# A Nanobody Against a TLDc Domain-Containing Protein

The target is a TLDc domain-containing protein from Rhizophagus.

Target sequence: MFADCIDKSLKMIPYKFNLIFRASRDGNTAETFYNKCNNKGATIIVVKIKGTNQLVGGYNPLDWDGGPIFKNTRNSFIFIFNDYRNINTGKIGRVTDASHAVGCNPYWGPIFGNGNDIARHPDYGWRSKPKSFPNLNIPKSFEIDDYEAFQVVKNRF

Starting nanobody, numbered sequentially along the chain: QVQLQESGGGLVQPGGSLRLSCAASGSIFRRNMMGWYRQTPGNQRELVATIASNRYTFYADSLKGRFTISRENAENTVYLQMNSLKPEDTAIYYCKYTIVGDDGSYDEYWGQGTQVTVSS

Nothing here is measured in a laboratory; all structures and effects on binding are computed predictions.

## The edges of the binding site

Were the binder to carry G104E, how would it fare against the starting design, the first baseline?

Likely worse, so the edit is dropped. Gly104 in the binder's CDR3 only grazes the target's Trp108, and with glutamate there the binder cannot be placed reliably. A long, charged side chain may be a poor neighbor for that aromatic ring.

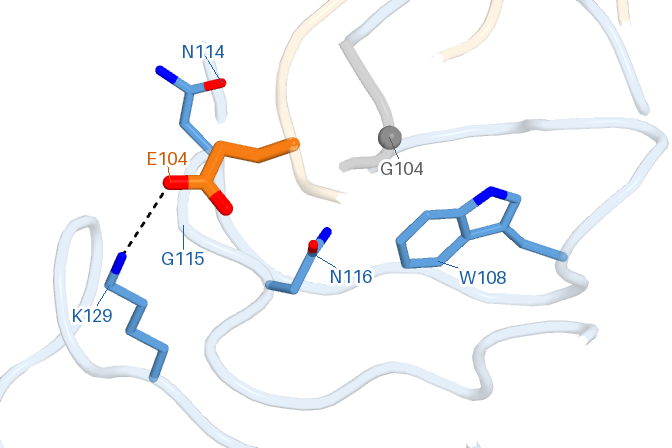
G104E near the target's Trp108, Asn114 and Asn116, with the old side chain gray, the new one orange and target residues blue. The close-ups each come from a single predicted structure, whose polar contacts are dashed; the text follows the consensus of the predictions, so the two can differ.

If Y56D and D103Y were made together, would the binder lose grip?

Yes, its predicted grip loosens, and the baseline stays. The binder's Tyr56 rests against target residues Glu31, Tyr34 and Pro106 and hydrogen-bonds to Asn38, while its Asp103 skims the target's Trp108 and Asn116. The variant has no trustworthy pose. Losing the Tyr56 ring is a plausible cause, but this round cannot separate the edits.

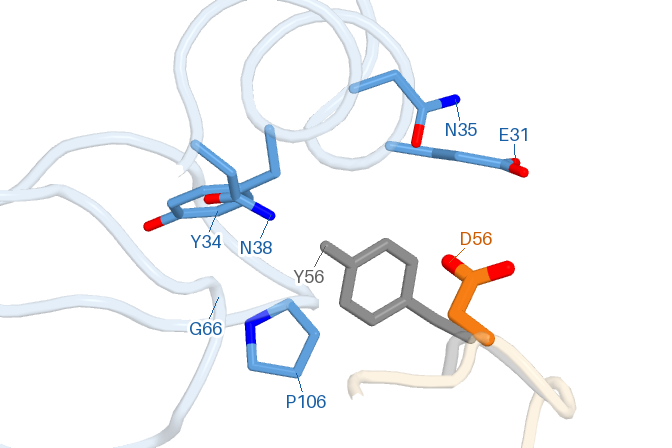
Y56D laid onto the earlier design's pose, among the target's Glu31, Tyr34, Asn38 and Pro106.

Would R31S be considered an affinity-maturing edit?

No, it erodes predicted affinity and is discarded. Arg31 in CDR1 lies against the target's Tyr107 and Pro122 and forms a salt bridge with its Asp123. With serine, the binder's placement becomes uncertain, presumably because a short, neutral side chain supplies neither the reach nor the charge.

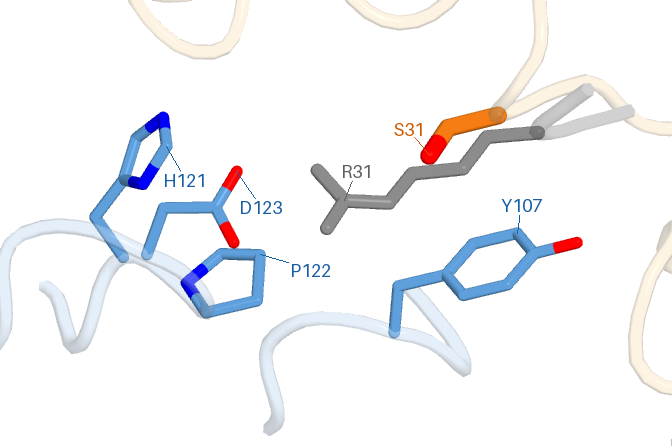
R31S beside the target's Tyr107, Pro122 and Asp123.

Were the binder to carry F58R, how would it compare with the baseline?

Likely better, and the edit is carried forward. The binder's Phe58 leans on the target's Asn38 and Asp65. Arginine gives up Asn38 but stays against Asp65 and hydrogen-bonds to its backbone. This polar stretch appears to suit a flexible hydrogen-bond donor better than a nonpolar ring.

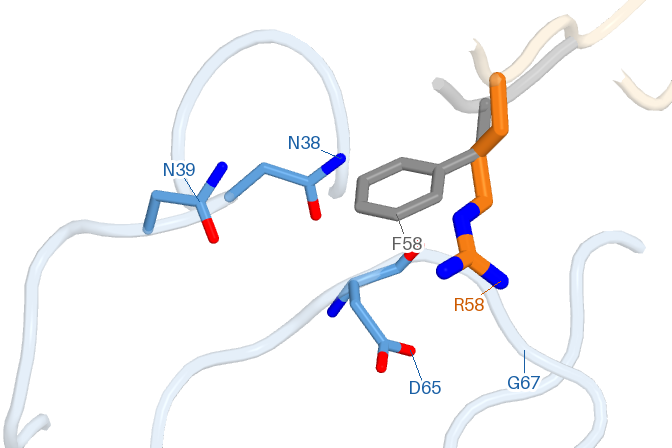
F58R with the target's Asn38, Asp65 and Gly67.

## Around the target's Tyr107 and Trp108

If V100I and G104A were both made, would the binder lose grip?

No, its modelled grip tightens, and both join the baseline. In CDR3, Val100 meets only the target's Tyr107, whereas isoleucine also reaches Pro68 and Pro106. The binder's Gly104 brushes the target's Asn105 and Trp108, while alanine settles against Trp108. Each added carbon may improve the nonpolar fit, though neither edit can be credited alone.

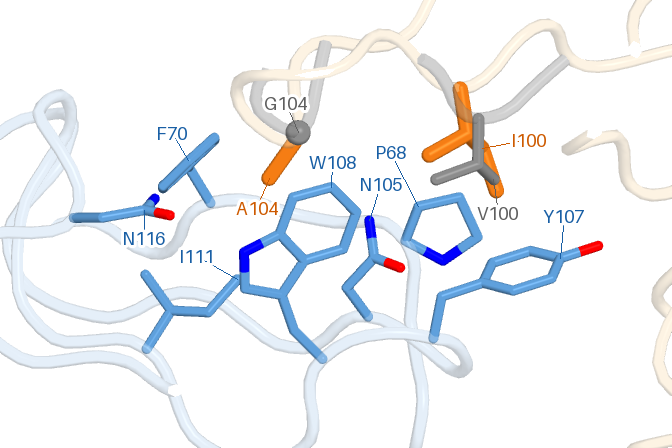
V100I and G104A among the target's Pro68, Asn105, Tyr107 and Trp108.

Would S53T count as affinity maturation?

No, predicted affinity stays about flat, so the binder keeps Ser53. Either residue hydrogen-bonds to the target's Tyr107 through both backbone and side chain. Threonine preserves the hydroxyl, and its extra methyl finds no new partner.

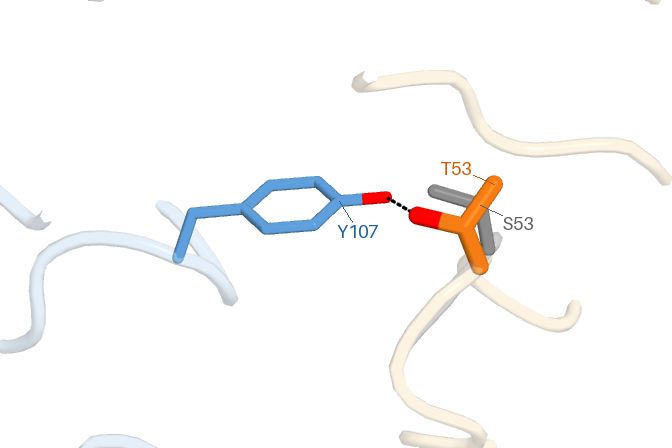
S53T next to the target's Tyr107.

How would a binder carrying I100T fare relative to the baseline?

Likely worse, so Ile100 remains. Threonine gains a hydrogen bond to the target's Asn105 but loses the packing against Pro68, Pro106 and Tyr107. The binder's Asp102 also ceases to sit near the like-charged target Asp123, yet the design still slips. Nonpolar contact with those rings seems to matter more.

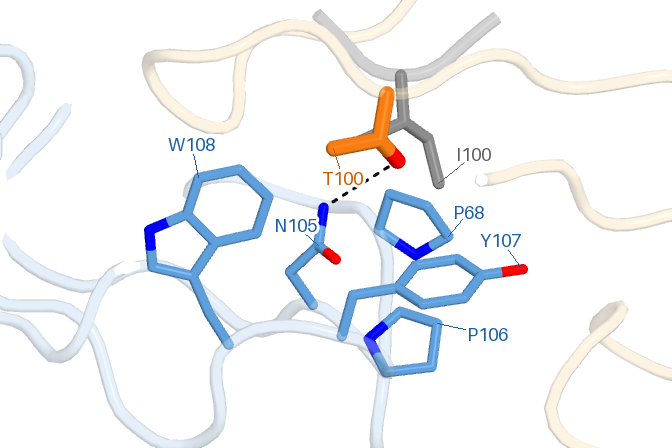
I100T amid the target's Pro68, Asn105, Pro106 and Tyr107.

If the R31K variant were made, would it lose grip?

Yes, its grip is expected to loosen, and Arg31 stays. Lysine still touches the target's Tyr107 and Pro122 and pairs with Asp123, so the contacts do not explain the loss. Arginine's flat, branched tip may simply fit better.

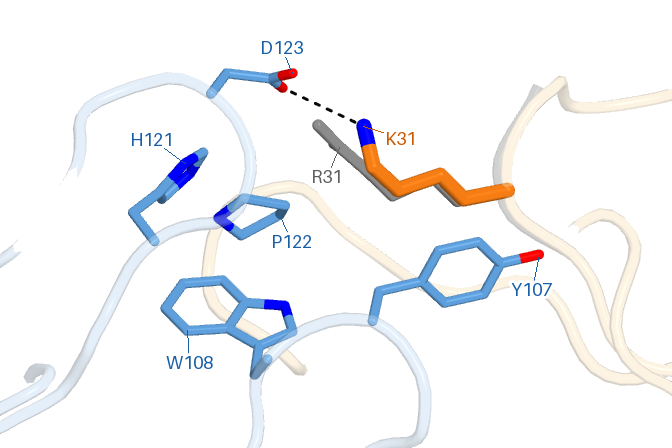
R31K alongside the target's Tyr107, Pro122 and Asp123.

## The flanks of CDR2 and the tip of CDR3

Would R58K be an affinity-maturing edit?

No, computed affinity is essentially level, and Arg58 is retained. Lysine keeps the hydrogen bond to the backbone of the target's Asp65, though it no longer packs against that residue. Either long, positively charged donor apparently serves here.

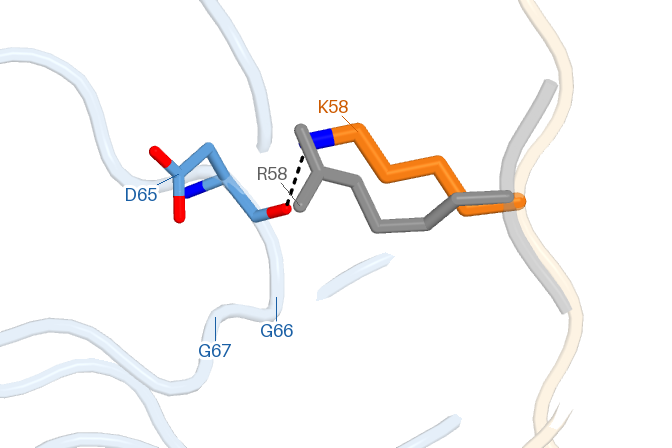
R58K by the target's Asp65, Gly66 and Gly67.

Were the binder to carry N54F and D103F, how would it fare?

Likely far worse than the baseline, so neither is kept. The binder's Asn54 hydrogen-bonds to the backbone of the target's Pro106 and rests on Tyr107. Its Asp103 lightly touches the target's Trp108, Asn114 and Asn116. No dependable pose emerges for the variant. Bulky rings may crowd these sites, but either edit could be responsible.

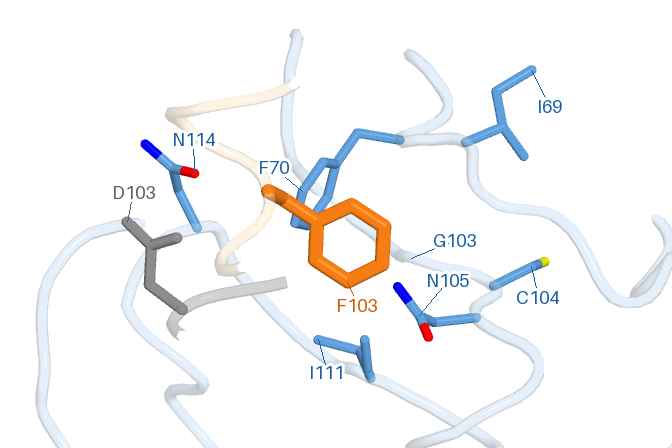
D103F laid onto the earlier design's pose, near the target's Phe70, Asn105, Ile111 and Asn114.

If the A104P variant were made, would its hold weaken?

Yes, its predicted hold weakens sharply, and Ala104 stays. Alanine sits against the target's Trp108, while the proline variant cannot be positioned with confidence. Proline restricts the backbone and removes its amide hydrogen, which may distort the CDR3 turn.

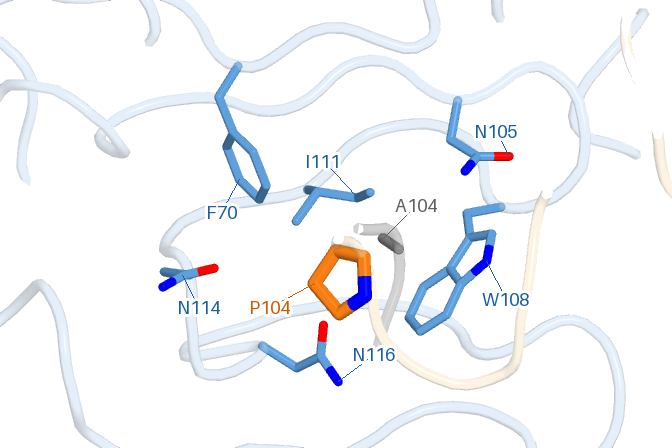
A104P with the target's Phe70, Asn105 and Trp108.

## CDR1 and the neighboring loops

Would M33E be considered affinity-maturing?

Yes, it matures predicted affinity and enters the baseline. Methionine and glutamate both lie against the target's Pro68, so the local contact does not explain the gain. Elsewhere, the binder's Arg58 stops packing against the target's Asp65 and settles on Gly66 and Gly67, hydrogen-bonding to the Gly67 backbone. The new negative charge may help position that arginine.

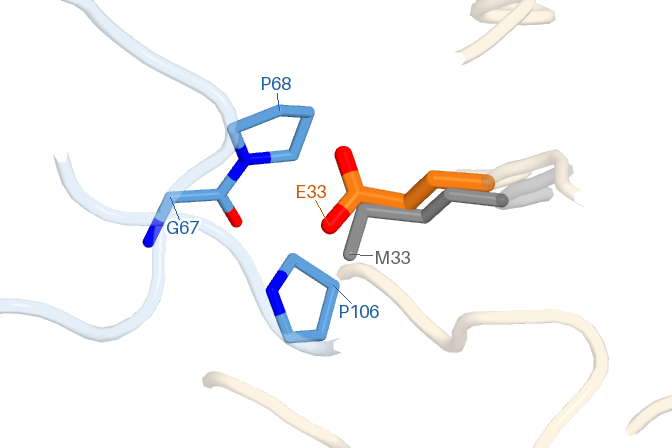
M33E beside the target's Gly67, Pro68 and Pro106.

How would the binder fare against the target if it carried R31I?

Likely far worse than the baseline, which stands. Isoleucine cannot form the salt bridge that Arg31 makes with the target's Asp123, and the variant's pose is unresolved. Although the target's Tyr107 and Pro122 offer nonpolar surface, a hydrophobic side chain alone seems insufficient.

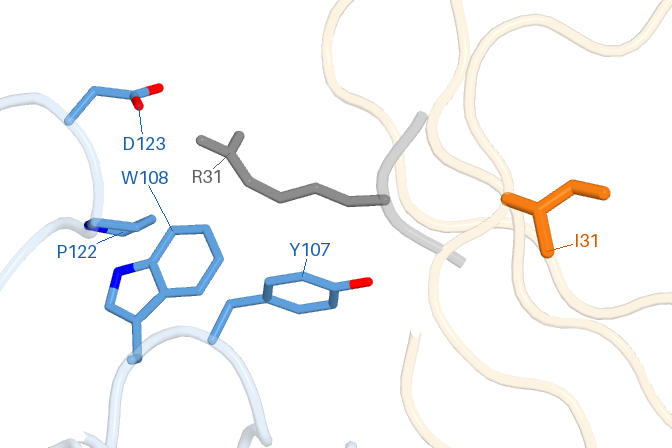
R31I laid onto the earlier design's pose, by the target's Tyr107, Pro122 and Asp123.

If the G101Y variant were made, would it lose grip?

No, its computed grip tightens, making it the new baseline. Like glycine, tyrosine makes only glancing contact with the target's Trp108, so the contacts leave the gain unexplained. Replacing a flexible glycine might steady CDR3.

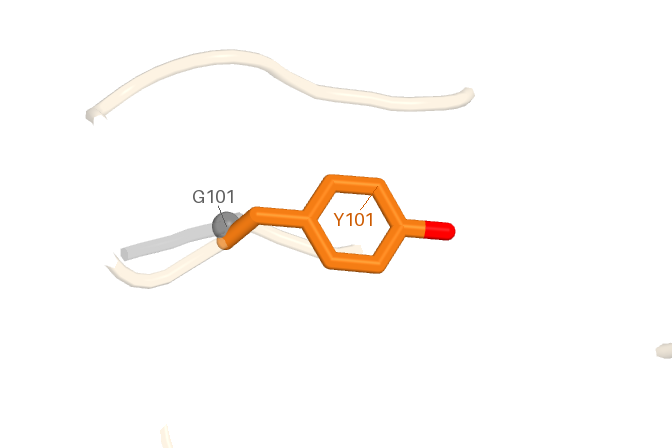
G101Y, with no target residue close enough to be drawn.

## Along CDR2

Would R55G qualify as an affinity-maturing edit?

No, predicted affinity hardly moves, and the baseline keeps Arg55. Neither arginine nor glycine holds a lasting contact with the target, which probably explains why so large a difference matters so little.

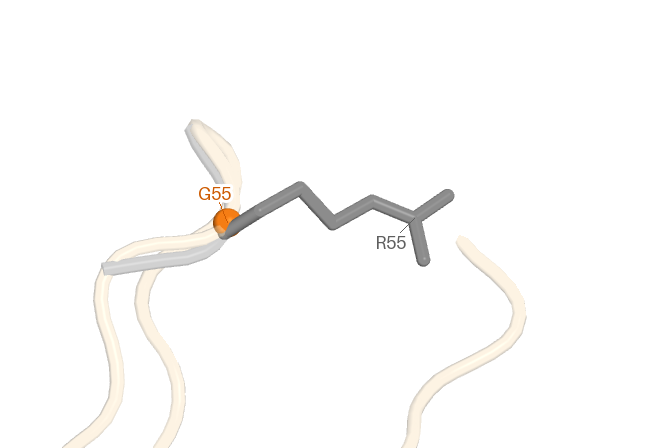
R55G, with no target residue within drawing range.

Were the binder to carry I28L and S53T, how would it compare?

Likely on par with the baseline, so neither is adopted. Binder position 28, in CDR1, has no consistent contact either way, and Thr53 again preserves the bonds to the target's Tyr107. Elsewhere, the binder's Ile100 gains contact with the target's Asn105, while binder residues Asn54, Arg58 and Asp102 lose hydrogen bonds to target residues Tyr107, Gly67 and His121, respectively. These shifts have little apparent net effect.

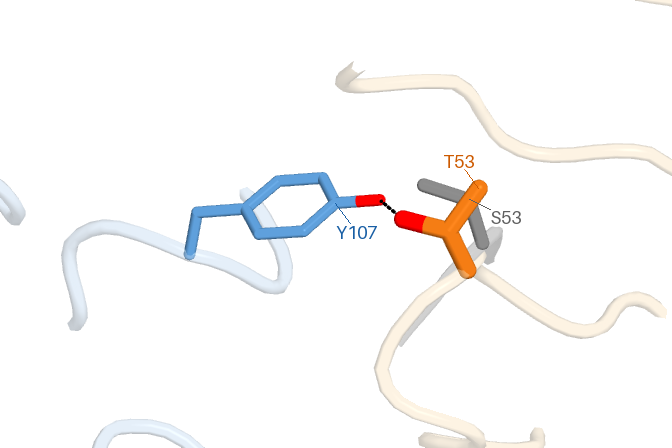
S53T with the target's Tyr107.

If the R58Y variant were made, would its grip slacken?

Yes, by a large predicted margin, so Arg58 stays. Arginine lies along the target's Gly66 and Gly67 and bonds to the Gly67 backbone, whereas tyrosine merely rests against Asp65. Together with the phenylalanine and lysine rounds, this suggests that the loop prefers a flexible, positive donor to an aromatic ring.

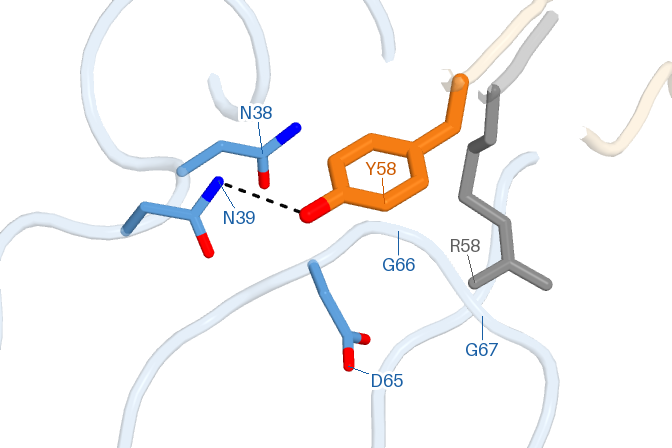
R58Y near the target's Asp65, Gly66 and Gly67.

Would Y56F with S105G be considered affinity-maturing?

No, expected affinity stays roughly flat, and the baseline is unchanged. The binder's Phe56 still meets the target's Glu31, Tyr34 and Pro106, but loses the Gly66 contact and the hydrogen bond to Asn38. Binder position 105 has no stable contact before or after. The ring at 56 seems more important than its hydroxyl, although S105G could mask a small effect.

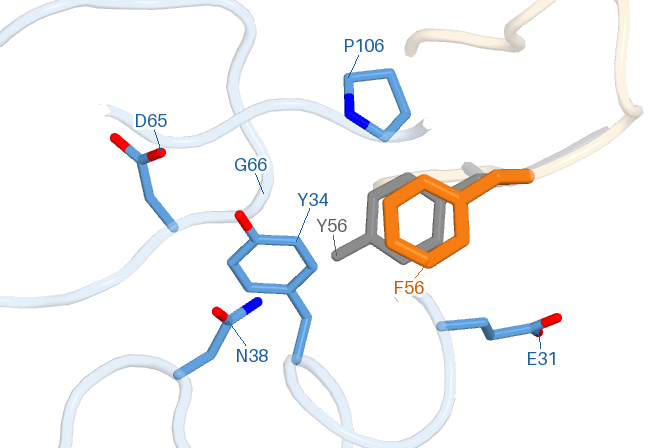
Y56F among the target's Glu31, Tyr34, Asn38 and Pro106.

## The whole interface

The best design carries M33E, F58R, V100I, G101Y and G104A. It is predicted to bind far better than the starting nanobody, and its interface is modelled with moderate confidence.

Final sequence: QVQLQESGGGLVQPGGSLRLSCAASGSIFRRNEMGWYRQTPGNQRELVATIASNRYTRYADSLKGRFTISRENAENTVYLQMNSLKPEDTAIYYCKYTIIYDDASYDEYWGQGTQVTVSS

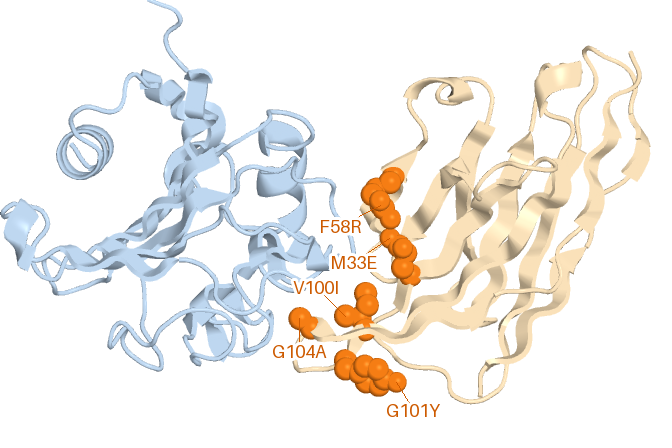
The final complex, with the target pale blue, the binder pale orange and side chains that differ from the start as orange spheres.

At the center of the site, the predictions favor nonpolar contact with the target's Pro68, Pro106, Tyr107 and Trp108. The binder's Ile100 and small Ala104 supply it, having arrived as a pair. Serine or threonine at binder position 53 provides a hydroxyl for the target's Tyr107, and an aromatic ring at 56 covers the target's Glu31, Tyr34 and Pro106. The binder's Tyr106 also lies against the target's Pro68, Ile69 and Phe70, though no round tests it.

At the edges, the predictions favor long, positive side chains: arginine specifically at binder position 31, facing the target's Asp123, and arginine or lysine at 58, reaching the target backbone between Asp65 and Gly67. The binder's Glu33 and Tyr101 are also favored, for less certain reasons.

The predictions argue against serine, lysine or isoleucine at binder position 31, an aromatic ring at 58, threonine at 100, and glutamate or proline at 104. Aspartate at 56, phenylalanine at 54 and aromatic residues at 103 also warrant caution, although each appears only alongside another edit.